User: The target is a bacterial UDP-4-amino-4,6-dideoxy-N-acetyl-beta-L-altrosamine N-acetyltransferase: MPRREDCRLRPVAEDDLELVLNWRNSERIRRNMYGDHIISMEEHKAWFNRLKDDSSAVYLLFEVCQTPVGMVYFTDIDRKNSKCFWGFYLGEDNLPRGTGTILGVSGMEYAFEILQIRKLCGEAFQFNSASVKFFQKLGFAREGHFVRHVLKEGVYEDVISFALFKDCWQDRRNELERTAFHV

The starting binder is a nanobody: QVQLVETGGGLVQPGGSLRLSCTASGFTFSDYFMNWVRQAPGKGLEWLSLIFPNNQITSYADSVKGRFTISRDNAKNTLYLQMNSLQPDDTAVYFCARSPFIFVRRLLESLDHWGQGTQVTVSS

Predicted structure:
């Protein structure tokens, strides 16, 4: 079980691009993303270069004992309405049980304390039962169901939308931390 | 050698404004979160604001939100804090500090290098 002092978040750097690309293109991760195609390194570098001037997005590596093990990212950051979307994934499938919960709790803390968001929004394909259940475990409420919303491998798939408000998170933050770190 | 040097402190009347600068050397400035922290007389450290390495994403403590504005000029290796509507309880030593990463729930522990500080005094 990773300890709190061993967990940190840092910006994606140029030296991470190959690792992140390999994660993103893996079948396990890619199948749950809106885009179907294999991303080229050139597309990936272009995306990274655009991040330097993009105040609406933040991409962070999640590290355990200084080793990158996953990603958490915030998109469509809307300062006027104090809301954004987020996503996250573990880069490897051989990590200790509970690592995904730690990533999710750390991402929420980052969103509400560092980015100071009022409303944290997420989406998942309906077929991604694990993610749907995980949003509910973290305290997110279902806000919408978009029927046949996204074309994915020849099929128009349903998308479920979720949100968590800062005040609801504040009521549960210590319980979430105890769940993540077994403290 | 990493150096952070704050300038721009001084005496100001209540309601006044000051702009602090922090000049960085000895590291790649654009790779780091930059932060302002203050210490009022007889008080502990209070984190005030941060700005992301390469862009305009900023965060503020509730005590200064709406009155203070953090900014950076990566070409000049300089961090700024525009302080408006200053009040006597803003009197403190103001520190520039960098962080390469964020420890969740332990933001001050993420700060690995600090300047020597500049005094701001708000007095009638």
């Amino acid at each position: 079980m990773p300890r709190r002092e061993d967990c940190r978040l840092r910006p994606v750097a140029e030296d991470d691009l190959e690792l992140v690309l390999n994660w993103r293109n893996s079948e396990r991760i890619r199948r749950n993303m809106y885009g179907d195609h294999i991303i080229s390194m050139e597309e990936h570098k272009a995306w990274f270069n655009r991040l330097k001037d993009d105040s609406s997005a933040v991409y962070l590596l999640f590290e355990v004992c200084q080793t990158p093990v996953g990603m958490v990212y915030f998109t469509d950051i809307d300062r006027k309405n104090s809301k954004c979307f987020w996503g996250f994934y573990l880069g490897e499938d051989n990590l200790p049980r509970g690592t995904g919960t730690i990533l999710g709790v750390s991402g929420m803390e980052y969103a509400f304390e560092i980015l100071q968001i009022r409303k944290l929004c997420g989406e998942a394909f309906q077929f991604n039962s694990a993610s749907v259940k995980f949003f509910q475990k973290l305290g997110f409420a279902r806000e919408g169901h978009f029927v046949r919303h996204v074309l994915k491998e020849g099929v128009y798939e349903d998308v479920i939308s979720f949100a968590l408000f800062k005040d609801c998170w504040q009521d549960r933050r210590n319980e979430l931390e105890r769940t993540a770190f077994h403290v | 050698q990493v150096q952070l040097v704050e300038t721009g402190g001084g005496l100001v009347q209540p309601g006044g404004s000051l702009r602090l600068s922090c000049t960085a050397s000895g590291f790649t400035f654009s790779d780091y979160f930059m932060n302002w922290v203050r210490q009022a007389p007889g008080k502990g450290l209070e984190w005030l604001s941060l700005i992301f390495p390469n862009n305009q994403i900023t965060s503020y403590a509730d005590s200064v939100k709406g009155r203070f504005t953090i900014s950076r000029d990566n070409a000049k290796n300089t961090l700024y804090l525009q302080m408006n509507s200053l009040q006597p309880d803003d009197t403190a030593v103001y520190f520039c500090a960098r962080s390469p990463f964020i420890f969740v729930r332990r933001l001050l522990e993420s700060l690995d290098h600090w300047g020597q500080g500049t005094q701001v005094t708000v007095s009638s």

Where do they meet?

Reply: The site centres on the target's helical residues Glu109, Tyr110, Ile114 and Leu115 and its strand from Arg8 to Pro11. It also takes in the stretch from Lys52 to Val58 and a patch of mixed charge around Arg4, Arg173 and Glu177. The nanobody engages it mainly through CDR2 and CDR3. Numbering runs sequentially along each chain, with no antibody scheme. All structures and binding outcomes here are computed predictions, not measurements.

User: What does Ser59→Leu do in the binder's CDR2?

Reply: Ser59 hydrogen-bonds to the backbone of target Ile114. The variant is predicted to bind more weakly than the starting design. It has no reliable bound structure, so losing the hydroxyl's bond is only a plausible cause.

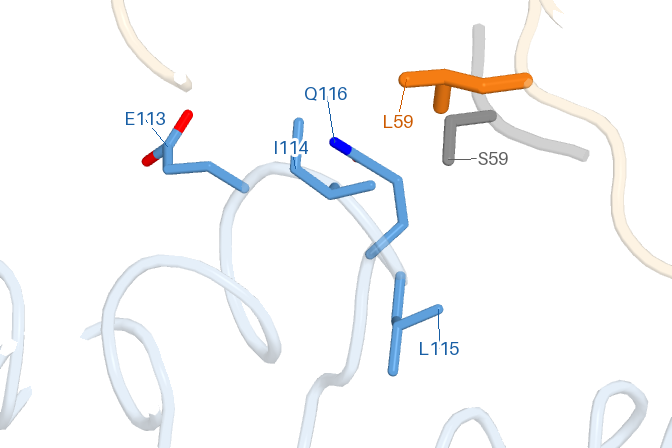
Ser59→Leu near target Glu113, Ile114, Leu115 and Gln116, with the old side chain gray, the new one orange and target residues blue. The close-ups each come from a single predicted structure, whose polar contacts are dashed; a bond that most other predictions lack is treated as absent in the text.

User: And Phe33→Pro, in CDR1?

Reply: Phe33 rests against target Pro11. This variant scores below the start, and its placement is uncertain. Proline removes the aromatic ring and constrains the backbone, and either could matter.

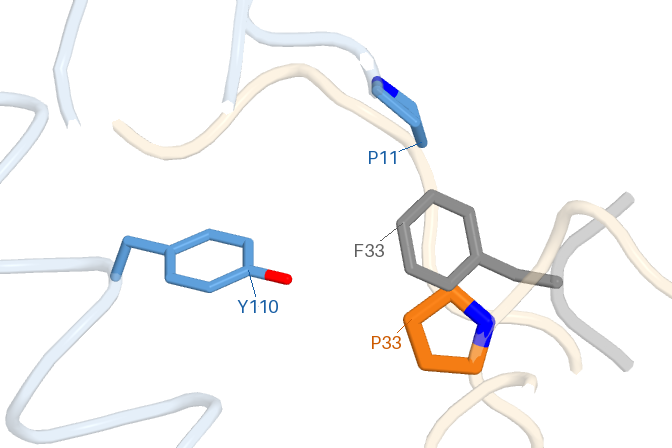
Phe33→Pro beside target Pro11 and Tyr110.

User: How about Pro53→His?

Reply: This CDR2 proline only grazes target Pro11. The replacement is predicted to be damaging, and no dependable complex emerges. So faint a contact explains little, though proline may help shape the loop.

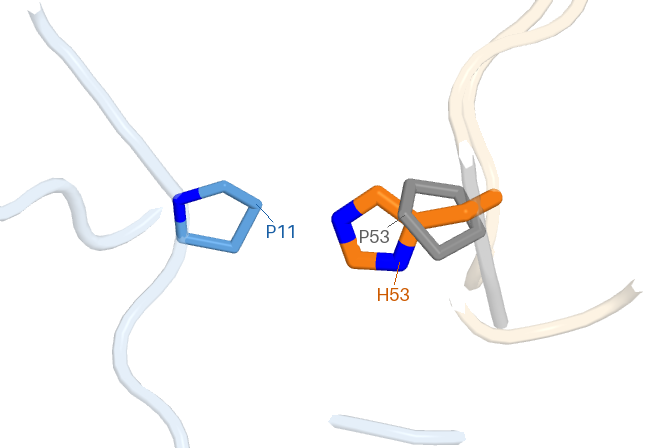
Pro53→His next to target Pro11.

User: What happens with Phe101→Glu, in CDR3?

Reply: Phe101 lies against target Arg8 and Arg10. Glutamate is predicted to be tolerated, about level with the start, and is not carried forward. It touches both arginines and forms a salt bridge with Arg8. Losses elsewhere, including binder Ile102's backbone hydrogen bond with target Leu9, may offset that gain.

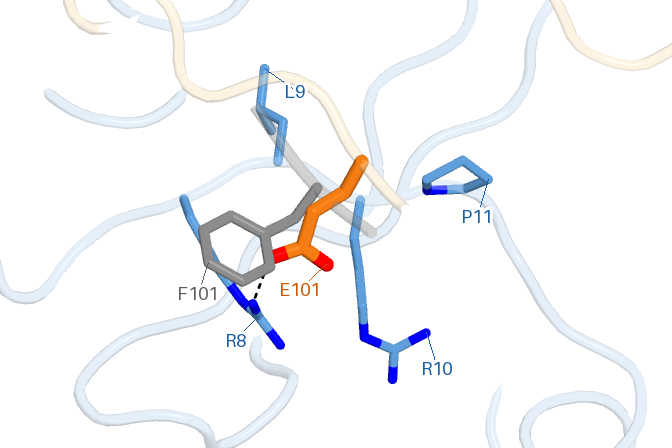
Phe101→Glu along the target strand from Arg8 to Pro11.

User: And Arg106→Asn, in the same loop?

Reply: Arg106 just brushes target Arg4 and Glu5. Predicted affinity is essentially unchanged, so the start remains the best design so far. Asparagine makes no lasting contact, which suggests that neither residue contributes much.

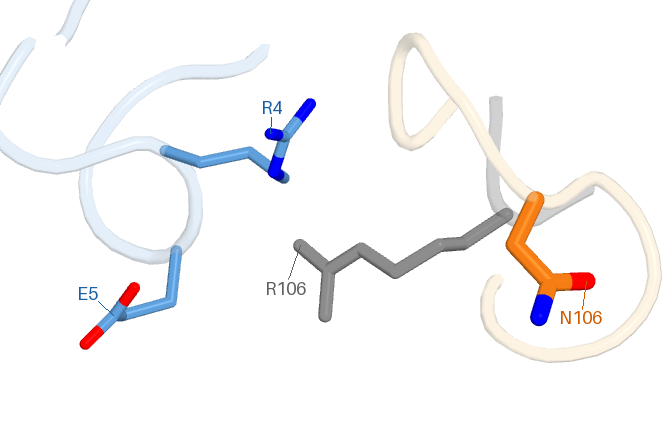
Arg106→Asn near target Arg4 and Glu5.

User: What about Ser59→Ile?

Reply: The serine's partner is again the backbone of target Ile114. With isoleucine, the nanobody is expected to be a weaker binder than the start. Its position on the target is unresolved, but a hydrocarbon side chain cannot supply that hydrogen bond.

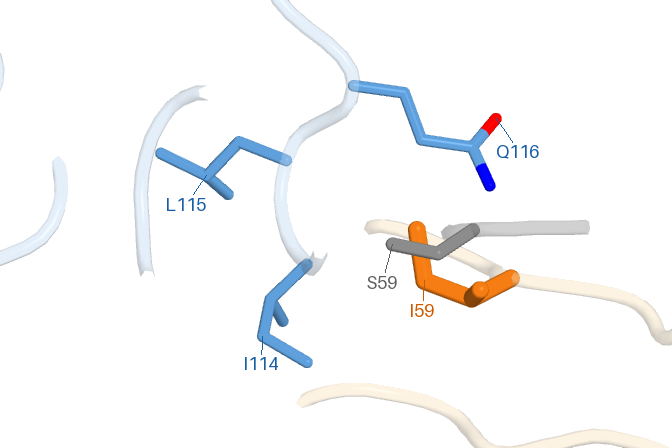
Ser59→Ile beside target Ile114, Leu115 and Gln116.

User: And Ser59→Gly?

Reply: This removes the side chain that bonds to target Ile114. Predicted affinity is lower, with no trustworthy structure to inspect. Since glycine adds no bulk, crowding alone is unlikely to explain the results here.

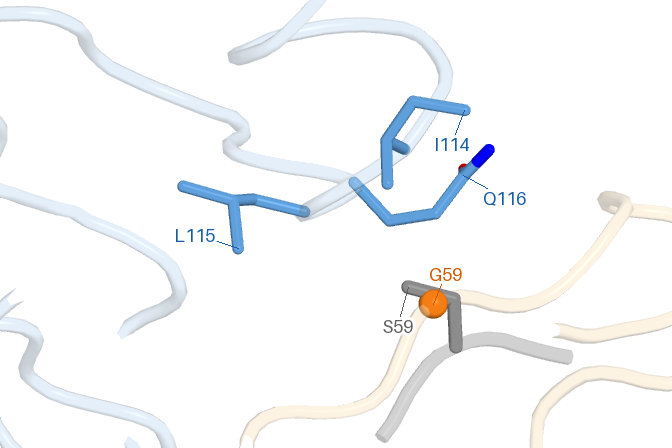
Ser59→Gly with target Ile114, Leu115 and Gln116.

User: How does Ser59→Gln fare?

Reply: A longer amide takes the place of the hydroxyl that reaches target Ile114's backbone. The variant scores below the start and cannot be placed with confidence. Taken with leucine, isoleucine and glycine, it suggests that this spot needs a hydrogen-bonding group at serine's short reach.

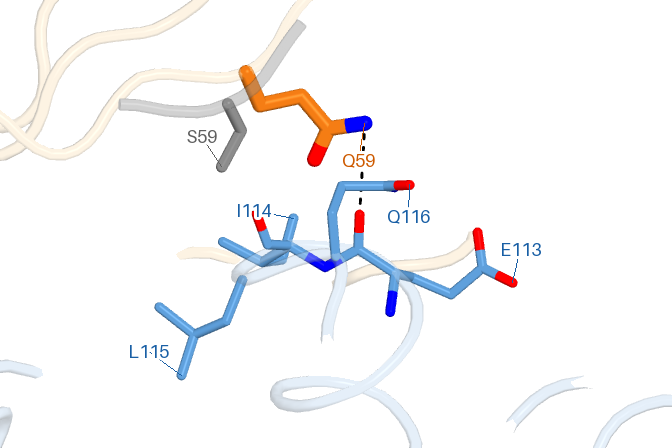
Ser59→Gln near target Glu113, Ile114, Leu115 and Gln116.

User: What does Arg105→Asp do in CDR3?

Reply: Arg105 forms salt bridges with target Glu109 and Glu177 and a hydrogen bond with Asn174, while sitting near the like charges of Arg4 and Arg173. The reversal scores about the same as the start and is not kept. Aspartate pairs with target Arg4 but lies close to both glutamates. This mixed patch seems to offer either charge both attraction and repulsion.

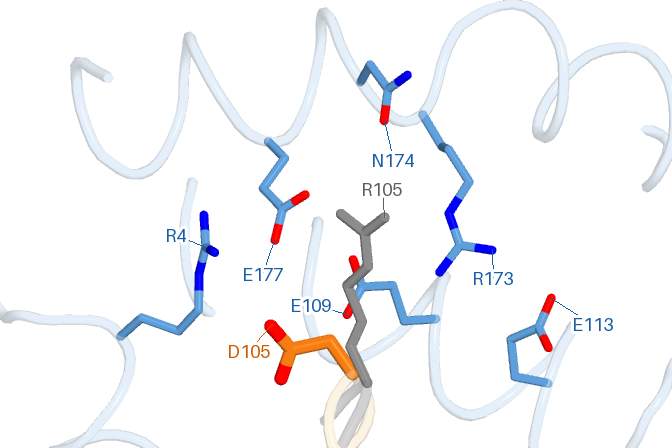
Arg105→Asp among target Arg4, Glu109, Arg173, Asn174 and Glu177.

User: And Leu107→Lys?

Reply: This CDR3 leucine sits against target Ile114. The variant is predicted to bind far more tightly and becomes the best design so far. Lysine only skims target Glu113 and Ile114. Elsewhere, binder Ser59 gains a hydrogen bond to target Gln116, binder Ile102 loses its contacts with target Leu9 and Tyr110, and binder Arg105 loses its bond to target Asn174. A positive charge near Glu113 may help, but the contacts do not explain so large a gain.

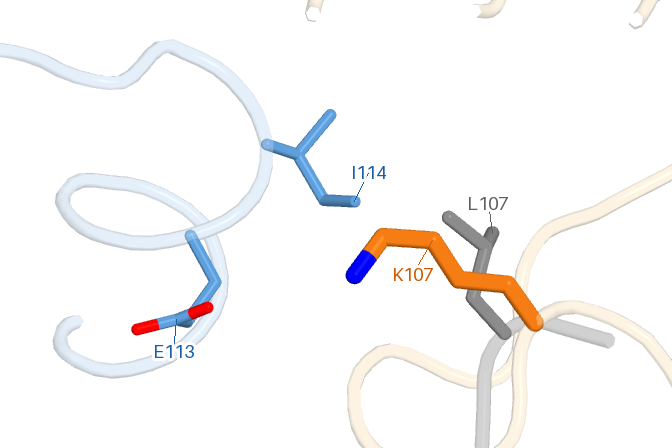
Leu107→Lys beside target Glu113 and Ile114.

User: With Lys107 in place, what about Arg105→Thr?

Reply: Arg105 still bridges to target Glu109 and Glu177. Predicted affinity is much lower than for the best design so far, and the binding geometry is uncertain. Unlike arginine or aspartate, threonine cannot form a salt bridge, which may be the reason, although the aspartate result comes from a design without Lys107.

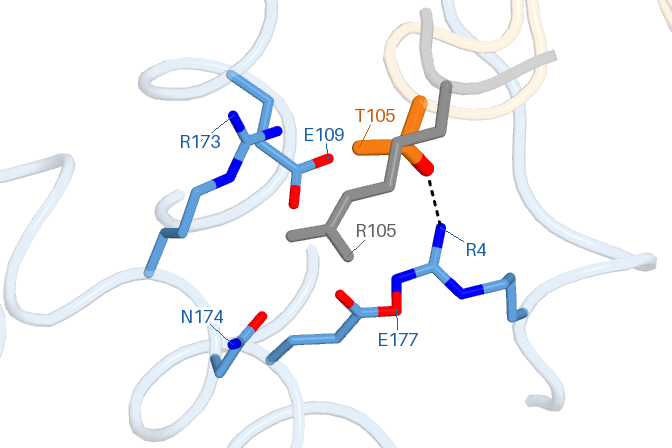
Arg105→Thr amid target Arg4, Glu109, Arg173, Asn174 and Glu177.

User: What comes of Ile102→Leu, in CDR3?

Reply: Ile102 now leans on target Ile114. The variant scores far below the best design so far, even though leucine keeps that contact and adds target Tyr110. The contacts do not account for this; perhaps isoleucine's branching next to the backbone suits the loop's shape.

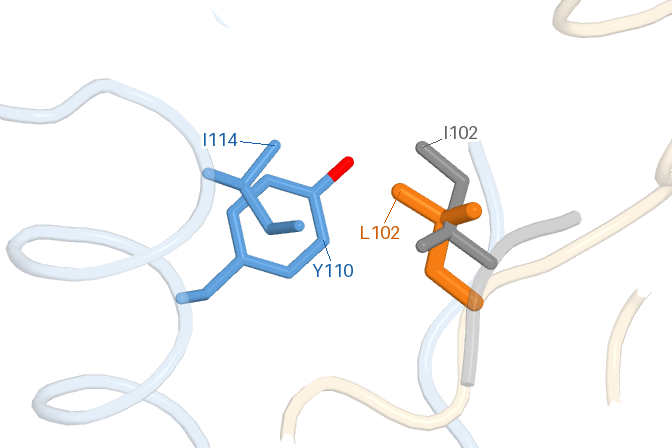
Ile102→Leu with target Tyr110 and Ile114.

User: And Phe52→Leu, in CDR2?

Reply: The ring nestles against target Val58, Tyr110 and Ile114. The leucine variant is expected to be a weaker binder. Of those three partners it retains only Val58, so it probably covers too little of this hydrophobic surface, despite new contacts elsewhere.

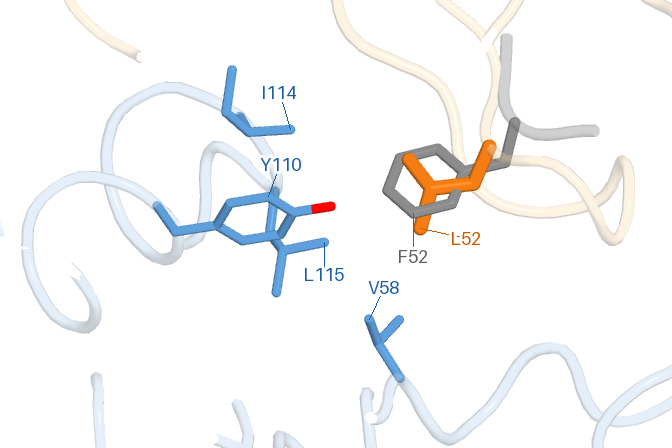
Phe52→Leu among target Val58, Tyr110, Ile114 and Leu115.

User: How about Asn54→Gln?

Reply: Asn54, also in CDR2, touches target Lys52. Predicted affinity is higher with glutamine, which joins Lys107 in the best design so far. Its partner is still Lys52. The longer side chain may fit there more comfortably, but no new contact explains the gain.

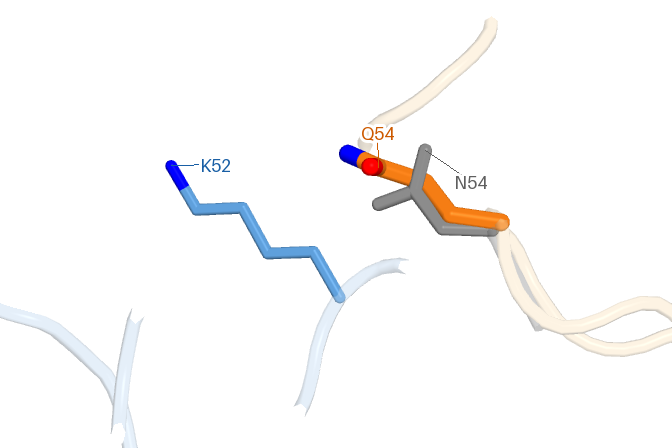
Asn54→Gln next to target Lys52.

User: What does Phe103→Lys do?

Reply: In this design, CDR3's Phe103 makes only glancing contact with target Cys7 and Arg8. The replacement is predicted to be advantageous and is carried forward with Gln54 and Lys107. Lysine finds no steady partner on the target. Possibly a charged side chain suits this loosely engaged position better than a hydrophobic ring.

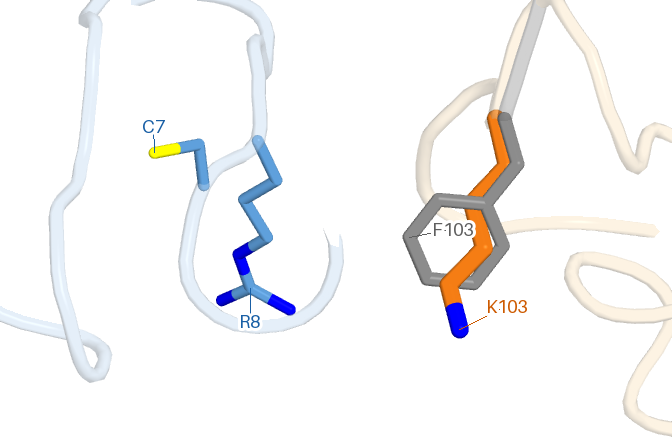
Phe103→Lys near target Cys7 and Arg8.

User: And Ile102→Leu on this updated design?

Reply: Ile102 still contacts target Ile114. The variant is predicted to bind much more weakly than the best design so far. Leucine touches target Tyr110 and Ile114 and makes a backbone hydrogen bond with Leu9, while binder Lys103 and Lys107 also gain contacts. In both backgrounds, then, added contacts accompany a loss that they leave unexplained.

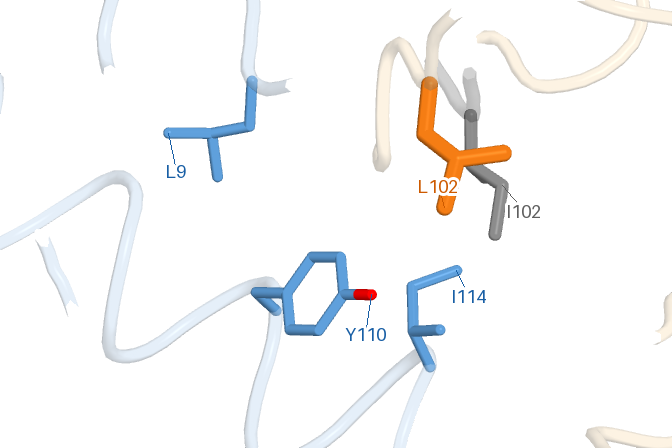
Ile102→Leu with target Leu9, Tyr110 and Ile114.

User: What about Arg105→Gly?

Reply: Arg105 lies against target Arg4 and pairs with Glu109 and Glu177. The glycine variant scores below the best design so far. The position no longer holds any stable contact, and binder Asn55 loses touch with target Ser55. As with threonine, the absence of any salt bridge is a likely cause.

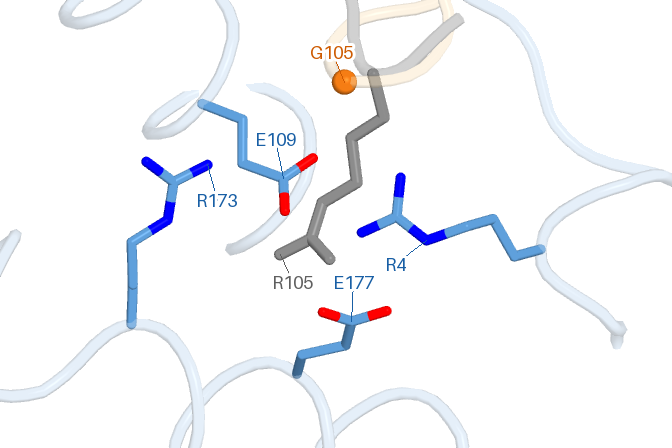
Arg105→Gly among target Arg4, Glu109, Arg173 and Glu177.

User: And Val104→Leu?

Reply: This CDR3 valine fits against target Glu109, Tyr110, Glu113 and Ile114. The replacement is predicted to be severely damaging. Leucine gains target Ser106 but loses Glu113, and binder Arg105 now touches target Glu177 without a salt bridge. The larger side chain may shift the loop along the helix.

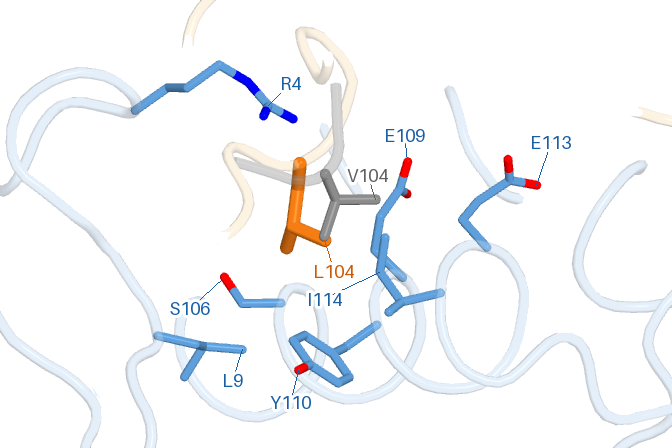
Val104→Leu beside target Ser106, Glu109, Tyr110, Glu113 and Ile114.

User: Which design ranks highest overall?

Reply: The one carrying Asn54→Gln + Phe103→Lys + Leu107→Lys, which has a confidently modelled interface and is predicted to bind far more tightly than the start. Its sequence is: QVQLVETGGGLVQPGGSLRLSCTASGFTFSDYFMNWVRQAPGKGLEWLSLIFPQNQITSYADSVKGRFTISRDNAKNTLYLQMNSLQPDDTAVYFCARSPFIKVRRKLESLDHWGQGTQVTVSS

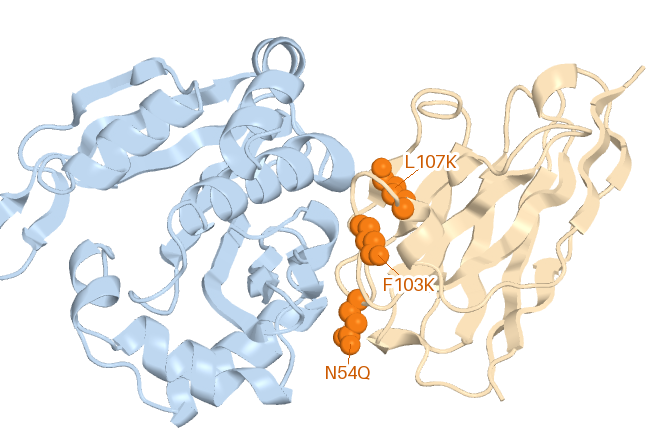
The whole final complex, with the target pale blue, the binder pale orange and the side chains that differ from the start as orange spheres.

User: What does this target want from a binder?

Reply: The predictions favor a closely fitted hydrophobic centre, with the binder's aromatic Phe52 over target Val58, Tyr110, Ile114 and Leu115, and its beta-branched Ile102 and Val104 against Ile114. Alongside, they favor the short hydroxyl of binder Ser59, which bonds to target Gln116 and the backbone of Glu113 and Ile114. Binder Phe33 and Pro53 are best kept near target Pro11, as is the charged Arg105 between target Glu109 and Glu177.

Around that centre, the predictions prefer glutamine at binder position 54 and lysine at 103 and 107, where contact is light or absent. Glu101 and Asn106 appear tolerated, at least in the starting binder. The predictions argue against replacing Ser59, putting an uncharged residue at 105, or using leucine at 52, 102 or 104, however conservative that swap looks.